# Fitting a nanobody to the helical face of a DUF86 protein

A protein surface that mixes charged and oily side chains poses an awkward chemical problem. A binder has to cover the nonpolar groups while leaving the neighboring charges with either water or a suitable partner. The site considered here, on a DUF86 domain-containing protein from Methanosarcinales, is such a surface, and the binder is a nanobody. Nothing was tested in an assay, so all structures and effects on binding are a model's predictions.

Target sequence: MRNDITYVRHILDCIDNIQNFVNGRTYSDFQSDLMLQSAVLHQFMILGEAAGQISKKFRDEHPSIRWKLMIGMRNKPIHHYFGVDLDEVWKTVHDDLPELELLFEKEGLK

Starting nanobody: DVQLQASGGGSVQAGGSLRLSCVASQNIFEDAISGWYRQVPGSQRERVALILGDRTSYAGSVEGRFTISRDNAKNSIYLQMNNLKPEDSAVYYCRARGDLDYWGQGTQVTVSS

The two are predicted to dock like this:
Amino acid sequence: MRNDITYVRHILDCIDNIQNFVNGRTYSDFQSDLMLQSAVLHQFMILGEAAGQISKKFRDEHPSIRWKLMIGMRNKPIHHYFGVDLDEVWKTVHDDLPELELLFEKEGLK
Amino acid sequence: DVQLQASGGGSVQAGGSLRLSCVASQNIFEDAISGWYRQVPGSQRERVALILGDRTSYAGSVEGRFTISRDNAKNSIYLQMNNLKPEDSAVYYCRARGDLDYWGQGTQVTVSS
């Protein structure tokens, strides 16, 4: 069995979870809700770890997918303390995740 | 160098419609993630709609009211905005993201009550 497809499934599940968590919420809501922040950052960690497990061969077959962006997400939630750039997290959620979904669909992986 | 020119903005009463156009100086929209963003002064830029090939994605606040489309022969993307609300008032920017990231200069949309 190709583990790469399983990790892609995990990535897509994390994207769906994040989008559900933030649905109907504003940036102001996000800034004031530590539970929401923690939930989103936890999904970033899972997503980034899954992307890091994708084989080089699989990544080379799908070069339009932004693998390095996703791998970098695992480093954001190491600690839930002051200093996390909520602005960058919010932009990633609302700009990068929808783009990633379109790229996965284009590659026939969604 | 690719240039994007956005147009079609203006003033309209709530419930009205507008159609935005973005023309590229080269054929860029066919293969690039392209779309529309909007910004109210002092706020973060907001994604409105994206298009890649035949696939589209919309912000929840505009889904069902706005439609993005592409015409490759005219090097253009469009945003049809129906049932406009005062909350839709903003400067609208088109974007194409391929090897480089290109932005239009923006077009103002104002929706009055």

Residues are numbered sequentially along each chain, not by an antibody scheme.

At the start, nanobody I33 in CDR1 rests against target E99 and L103. In CDR2, L50, L52 and S57 surround target L102, while R55 reaches target E105. In CDR3, R95 and R97 form salt bridges with target E99. From the framework, Q44, R45 and R47 engage target D87, D95 and H94, respectively.

Each round alters the nanobody and compares it with the incumbent, the best design up to that point.

## Round 1: S57→L

Predicted affinity decreases. Serine 57 lies against target L102, so leucine might seem a natural partner, yet the model finds no reliable pose for the variant. A branched, wholly nonpolar side chain may fit this spot poorly.

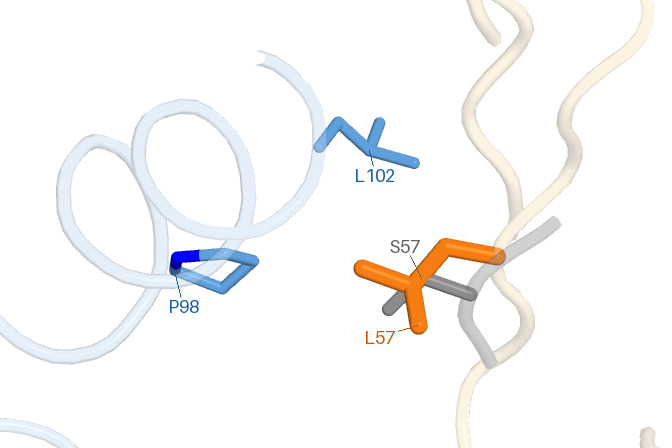
S57→L near target P98 and L102, with the old side chain gray, the new one orange and target residues blue. These views use one predicted model apiece and draw its polar contacts as dashes; the discussion ignores those that don't recur across predictions.

## Round 2: I33→N

Predicted binding is greatly reduced. Isoleucine covers target L103 and lies along E99, whereas with asparagine the complex cannot be placed confidently. A polar amide is probably a poor cover for a leucine.

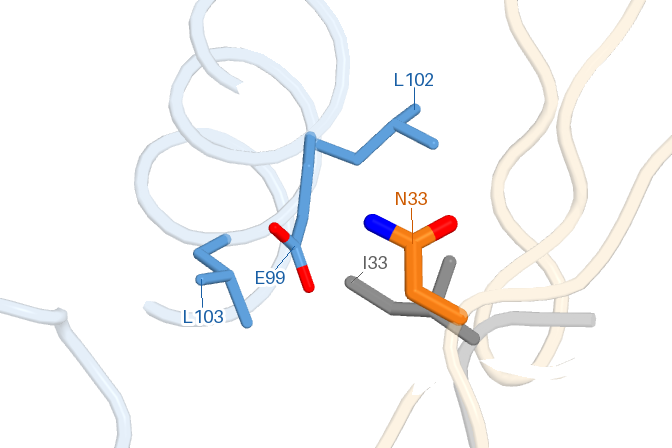
I33→N with target E99, L102 and L103.

## Round 3: T56→L

Predicted binding is essentially unchanged. Both threonine and leucine only graze target L102 from this CDR2 position, so the added hydrocarbon seems to have little to bury. The starting design remains the incumbent.

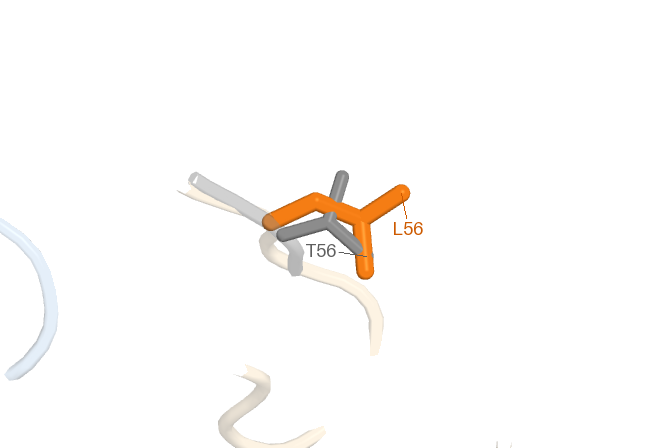
T56→L, with no target residue near enough to draw.

## Round 4: L50→D/R97→Y

The calculation strongly disfavors this pair and yields no dependable pose. Nanobody L50 lies across target P98, E99 and L102, so aspartate would bring negative charge to nonpolar surface beside a glutamate. Tyrosine 97 gives up the salt bridge to E99. Either substitution could be responsible.

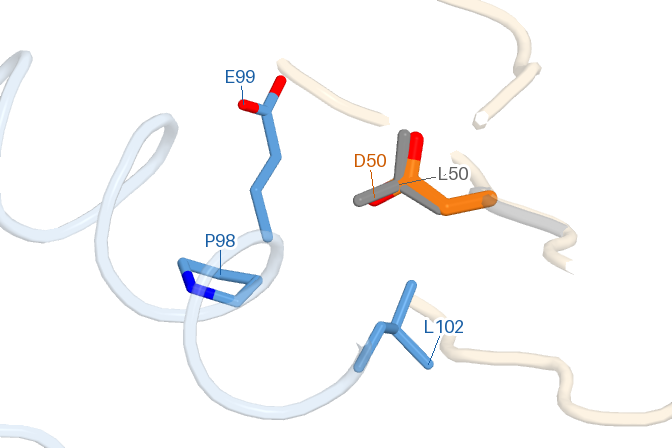
L50→D overlaid on the earlier pose, with target P98, E99 and L102.

## Round 5: R97→K

Predicted affinity increases, and K97 is carried forward. Like arginine, lysine pairs with target E99 while sitting close to the like charge of target R66. The contacts alone do not explain the gain, though a smaller cationic group may fit more easily between the two.

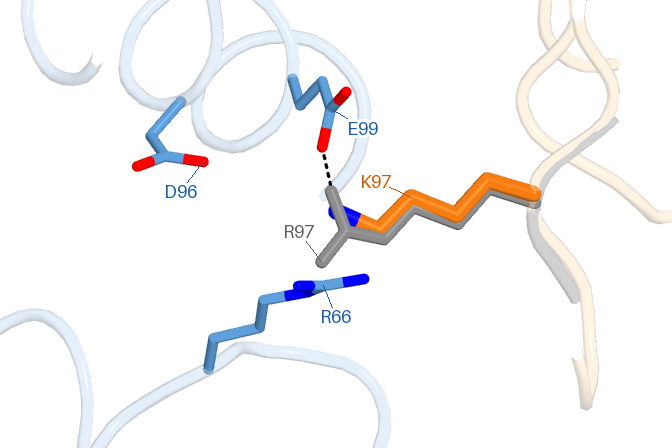
R97→K with target R66, D96 and E99.

## Round 6: K97→D

Predicted affinity decreases sharply, and the pose becomes uncertain. Aspartate might have attracted target R66, but it replaces the salt bridge to target E99 with a potential repulsion. Pairing with the glutamate appears to matter more.

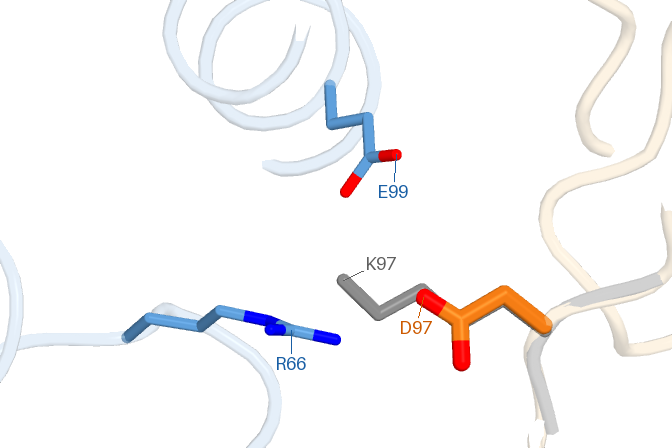
K97→D overlaid on the earlier pose, with target R66 and E99.

## Round 7: I33→Y/L52→I

Predicted binding is much reduced, with no trustworthy arrangement of the complex. In the incumbent, nanobody I33 and L52 share target L103, and L52 also meets L102 and K106. A large ring at 33 or a shifted branch at 52 could disturb this fit, and the round cannot separate them.

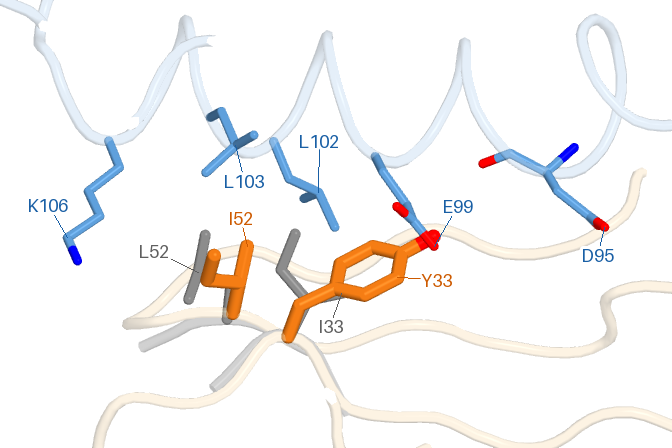
I33→Y/L52→I overlaid on the earlier pose, with target E99, L102, L103 and K106.

## Round 8: I33→P

Proline is heavily disfavored by the calculation, which no longer settles on a pose. Although nonpolar, it lacks isoleucine's reach toward target E99 and L103 and may also distort the CDR1 backbone.

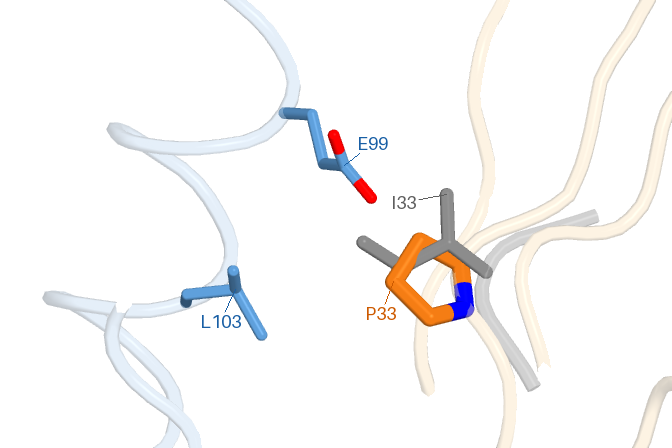
I33→P with target E99 and L103.

## Round 9: I33→L/L52→F

A large decrease in predicted affinity follows, and the binding geometry is unresolved. Both positions beside target L103 stay hydrophobic, but leucine moves the branch point and phenylalanine adds bulk. Shape apparently matters at one or both.

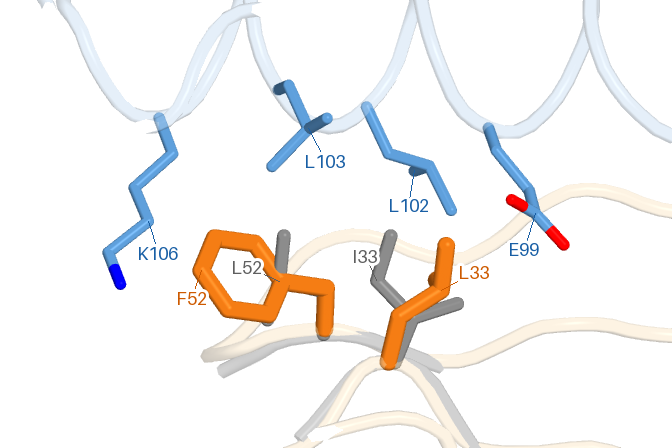
I33→L/L52→F overlaid on the earlier pose, with target E99, L102, L103 and K106.

## Round 10: I33→G/L50→I

Predicted binding is again greatly reduced, without a credible pose. Glycine removes the side chain that covers target L103, while isoleucine reshapes the one over P98 and L102. An empty space at 33 is a plausible cause, but neither substitution is isolated.

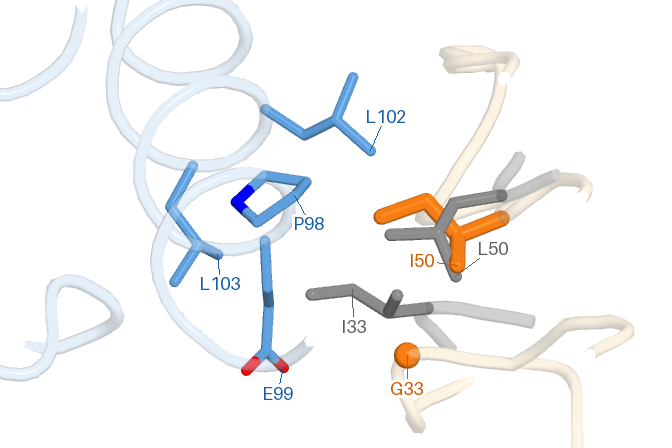
I33→G/L50→I with target P98, E99, L102 and L103.

## Round 11: I33→R

The calculation disfavors arginine by a wide margin and cannot position the nanobody with confidence. Nearby target E99 might invite a cation, but nanobody R95 and K97 already pair with it. A long, charged side chain probably sacrifices isoleucine's fit against target L103.

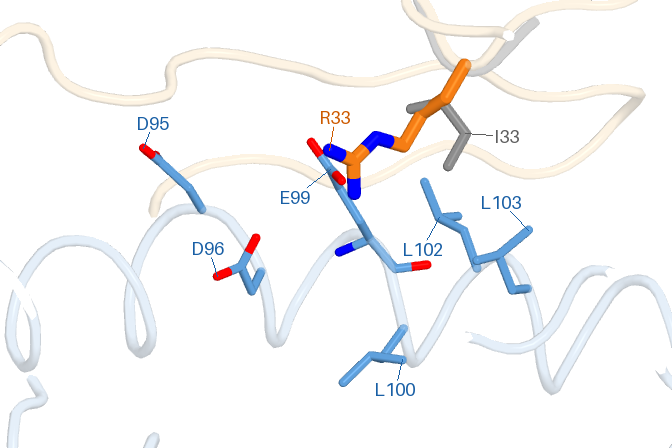
I33→R overlaid on the earlier pose, with target residues including D95, D96, E99 and L103.

## Round 12: S57→E

Predicted affinity decreases. Glutamate keeps serine's contact with target L102 and also reaches P98. The added contact may not repay the cost of holding a charge against nonpolar residues on an acidic helix.

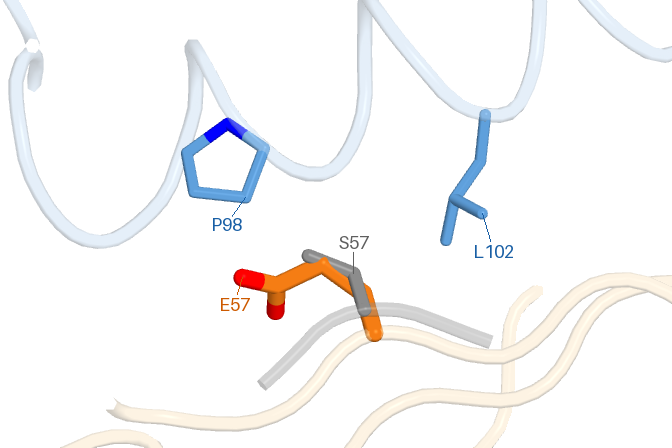
S57→E with target P98 and L102.

## Round 13: S57→N

Predicted binding is improved, and N57 joins K97 in the incumbent. Asparagine stays against target L102 and adds a hydrogen bond to the backbone of P98. Its short, neutral amide can donate to a backbone carbonyl, which leucine and charged glutamate cannot, and this plausibly explains the gain.

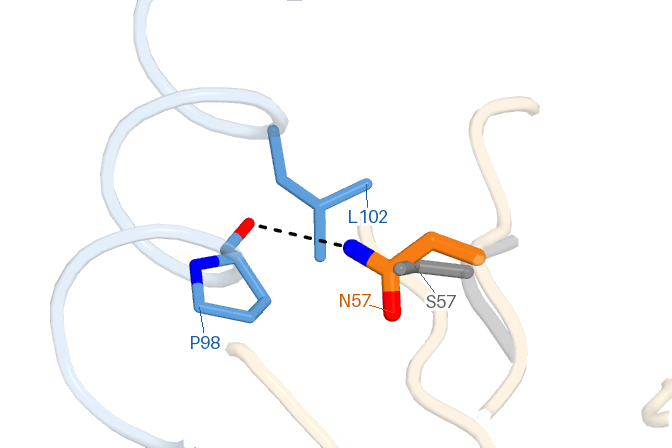
S57→N with target P98 and L102.

## Round 14: N57→R

Predicted binding is reduced. Arginine retains contact with target L102 and forms salt bridges with E101 and E105, and nanobody R55 gains one with E105 too. However, the hydrogen bond to target P98 disappears, and the new charge approaches target K110. Exposed ion pairs compete with water and may be worth too little to offset these costs.

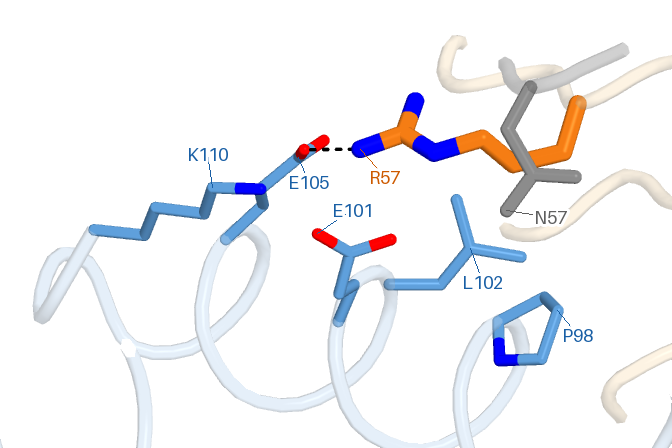
N57→R with target P98, E101, L102, E105 and K110.

## Round 15: R55→H/R95→K

The pair is favored by the calculation, and both substitutions enter the incumbent. In the previous incumbent, R55 leans on target E105, and histidine now touches both E105 and K106. Lysine 95 preserves the salt bridge to target E99, and nanobody K97 gains side-chain packing against that glutamate. This round alone cannot apportion the credit.

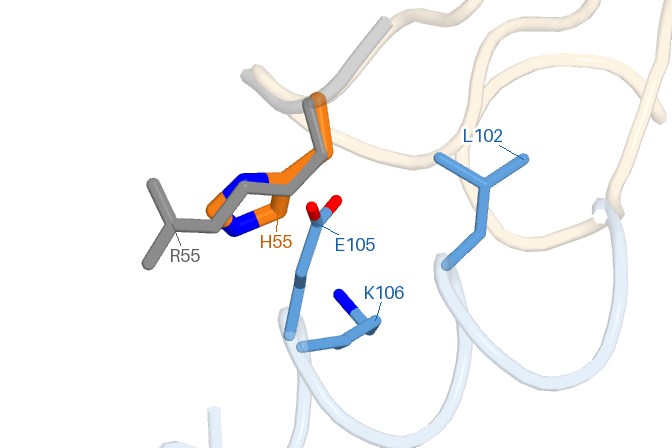
R55→H with target L102, E105 and K106.

## Round 16: I33→T

Predicted affinity decreases. Threonine stays against target E99 and hydrogen-bonds to it, but loses isoleucine's contact with L103. Sharing isoleucine's β-branch may help it preserve a pose, yet the polar bond seems not to replace the nonpolar cover.

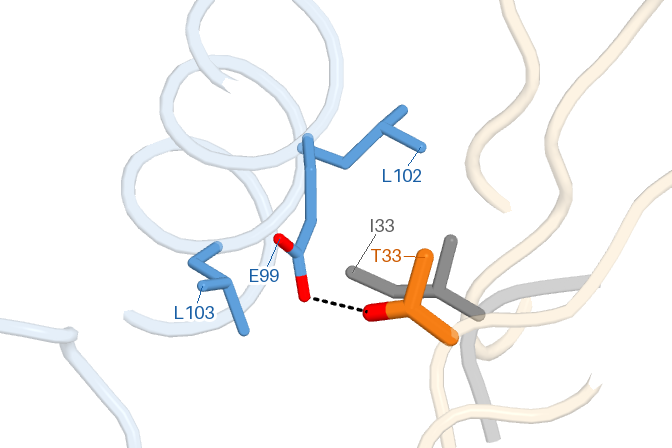
I33→T with target E99, L102 and L103.

## Round 17: H55→R

Restoring arginine reduces predicted binding. Because nanobody K95 stays, this shows that histidine itself is favored in this background. Both side chains contact target E105 and K106, so the contacts offer no explanation, though a largely neutral ring may sit more comfortably beside the lysine.

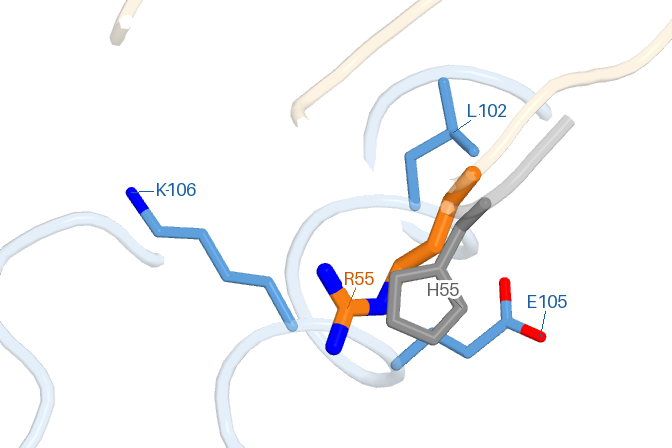
H55→R with target L102, E105 and K106.

## Round 18: I33→Y

Predicted affinity decreases steeply, and no convincing pose emerges. Here tyrosine causes a large loss without the L52→I that accompanied it in round 7. Its ring is probably too large for the space isoleucine fills beside target E99 and L103.

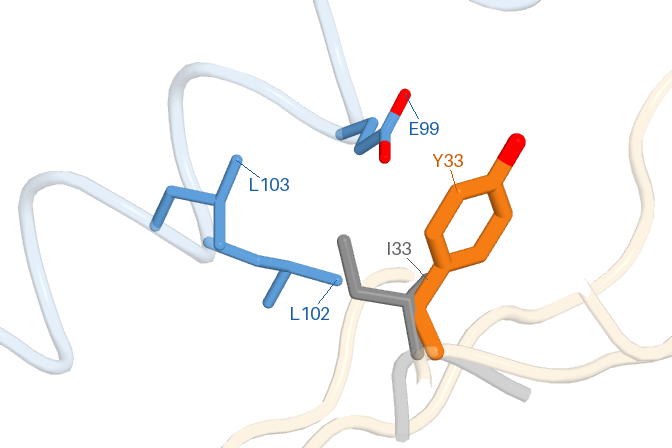
I33→Y with target E99, L102 and L103.

## Round 19: L52→Y/T56→V

This combination is disfavored by the calculation. Tyrosine keeps leucine's contacts with target L102, L103 and K106, and valine, like threonine, only brushes L102. Elsewhere, nanobody L50 loses contact with target E99, and K97 loses its salt bridge. The larger ring may shift the nanobody, although valine's role is not tested separately.

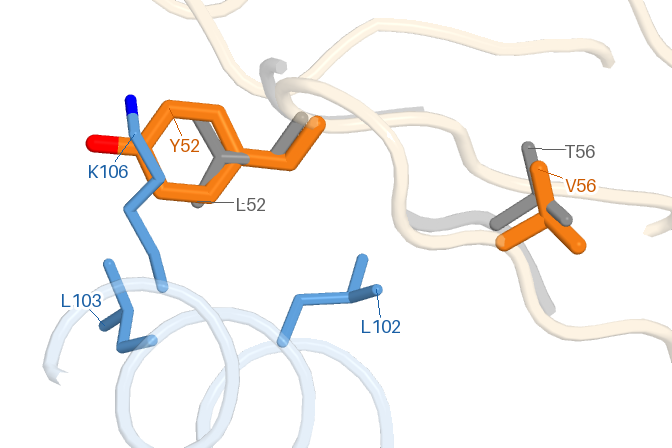
L52→Y/T56→V with target L102, L103 and K106.

## The resulting design

The best design overall is that of round 15, carrying R55→H/S57→N/R95→K/R97→K. Its predicted binding is greatly improved over the start, and its modelled interface is moderately confident.

Final nanobody: DVQLQASGGGSVQAGGSLRLSCVASQNIFEDAISGWYRQVPGSQRERVALILGDHTNYAGSVEGRFTISRDNAKNSIYLQMNNLKPEDSAVYYCKAKGDLDYWGQGTQVTVSS

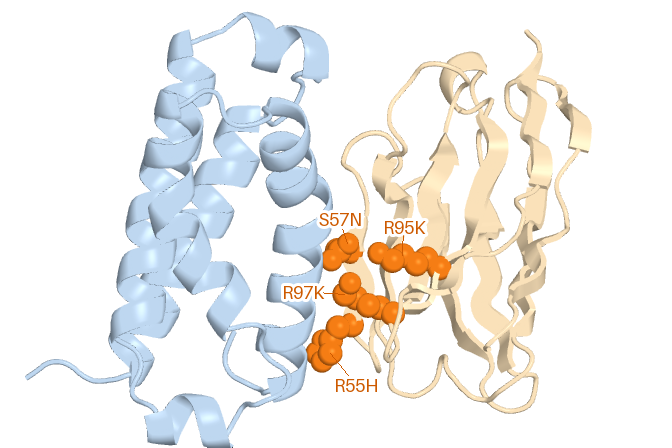
The final complex, with the target pale blue, the nanobody pale orange and the substituted side chains as orange spheres.

## What this target wants from a binder

The predictions favor a closely fitted aliphatic cover over target P98, L102 and L103, supplied by nanobody I33, L50 and L52. Isoleucine at 33 is preferred to every replacement tried alone, whether polar, charged, aromatic or proline. The case for leucine at 50 and 52 is less direct, since they change only in paired substitutions.

Target E99 calls for positive partners, with lysine favored at nanobody 97 despite nearby target R66. Lysine also serves at 95, though its separate benefit is unknown. In CDR2, the calculation prefers a compact, neutral hydrogen-bond donor at 57, reaching the target's P98 backbone, and histidine at 55, beside target E105 and K106. Position 56 appears to contribute little. Framework Q44 and R47 keep their hydrogen bonds to target D87 and the H94 backbone, but are never varied.

The predictions argue against reshaping the aliphatic core, placing an acid at nanobody 97, or putting leucine or a long charged side chain at 57. On this surface, extra salt bridges do not ensure higher predicted affinity, and the favored substitutions are modest ones around an intact nonpolar center.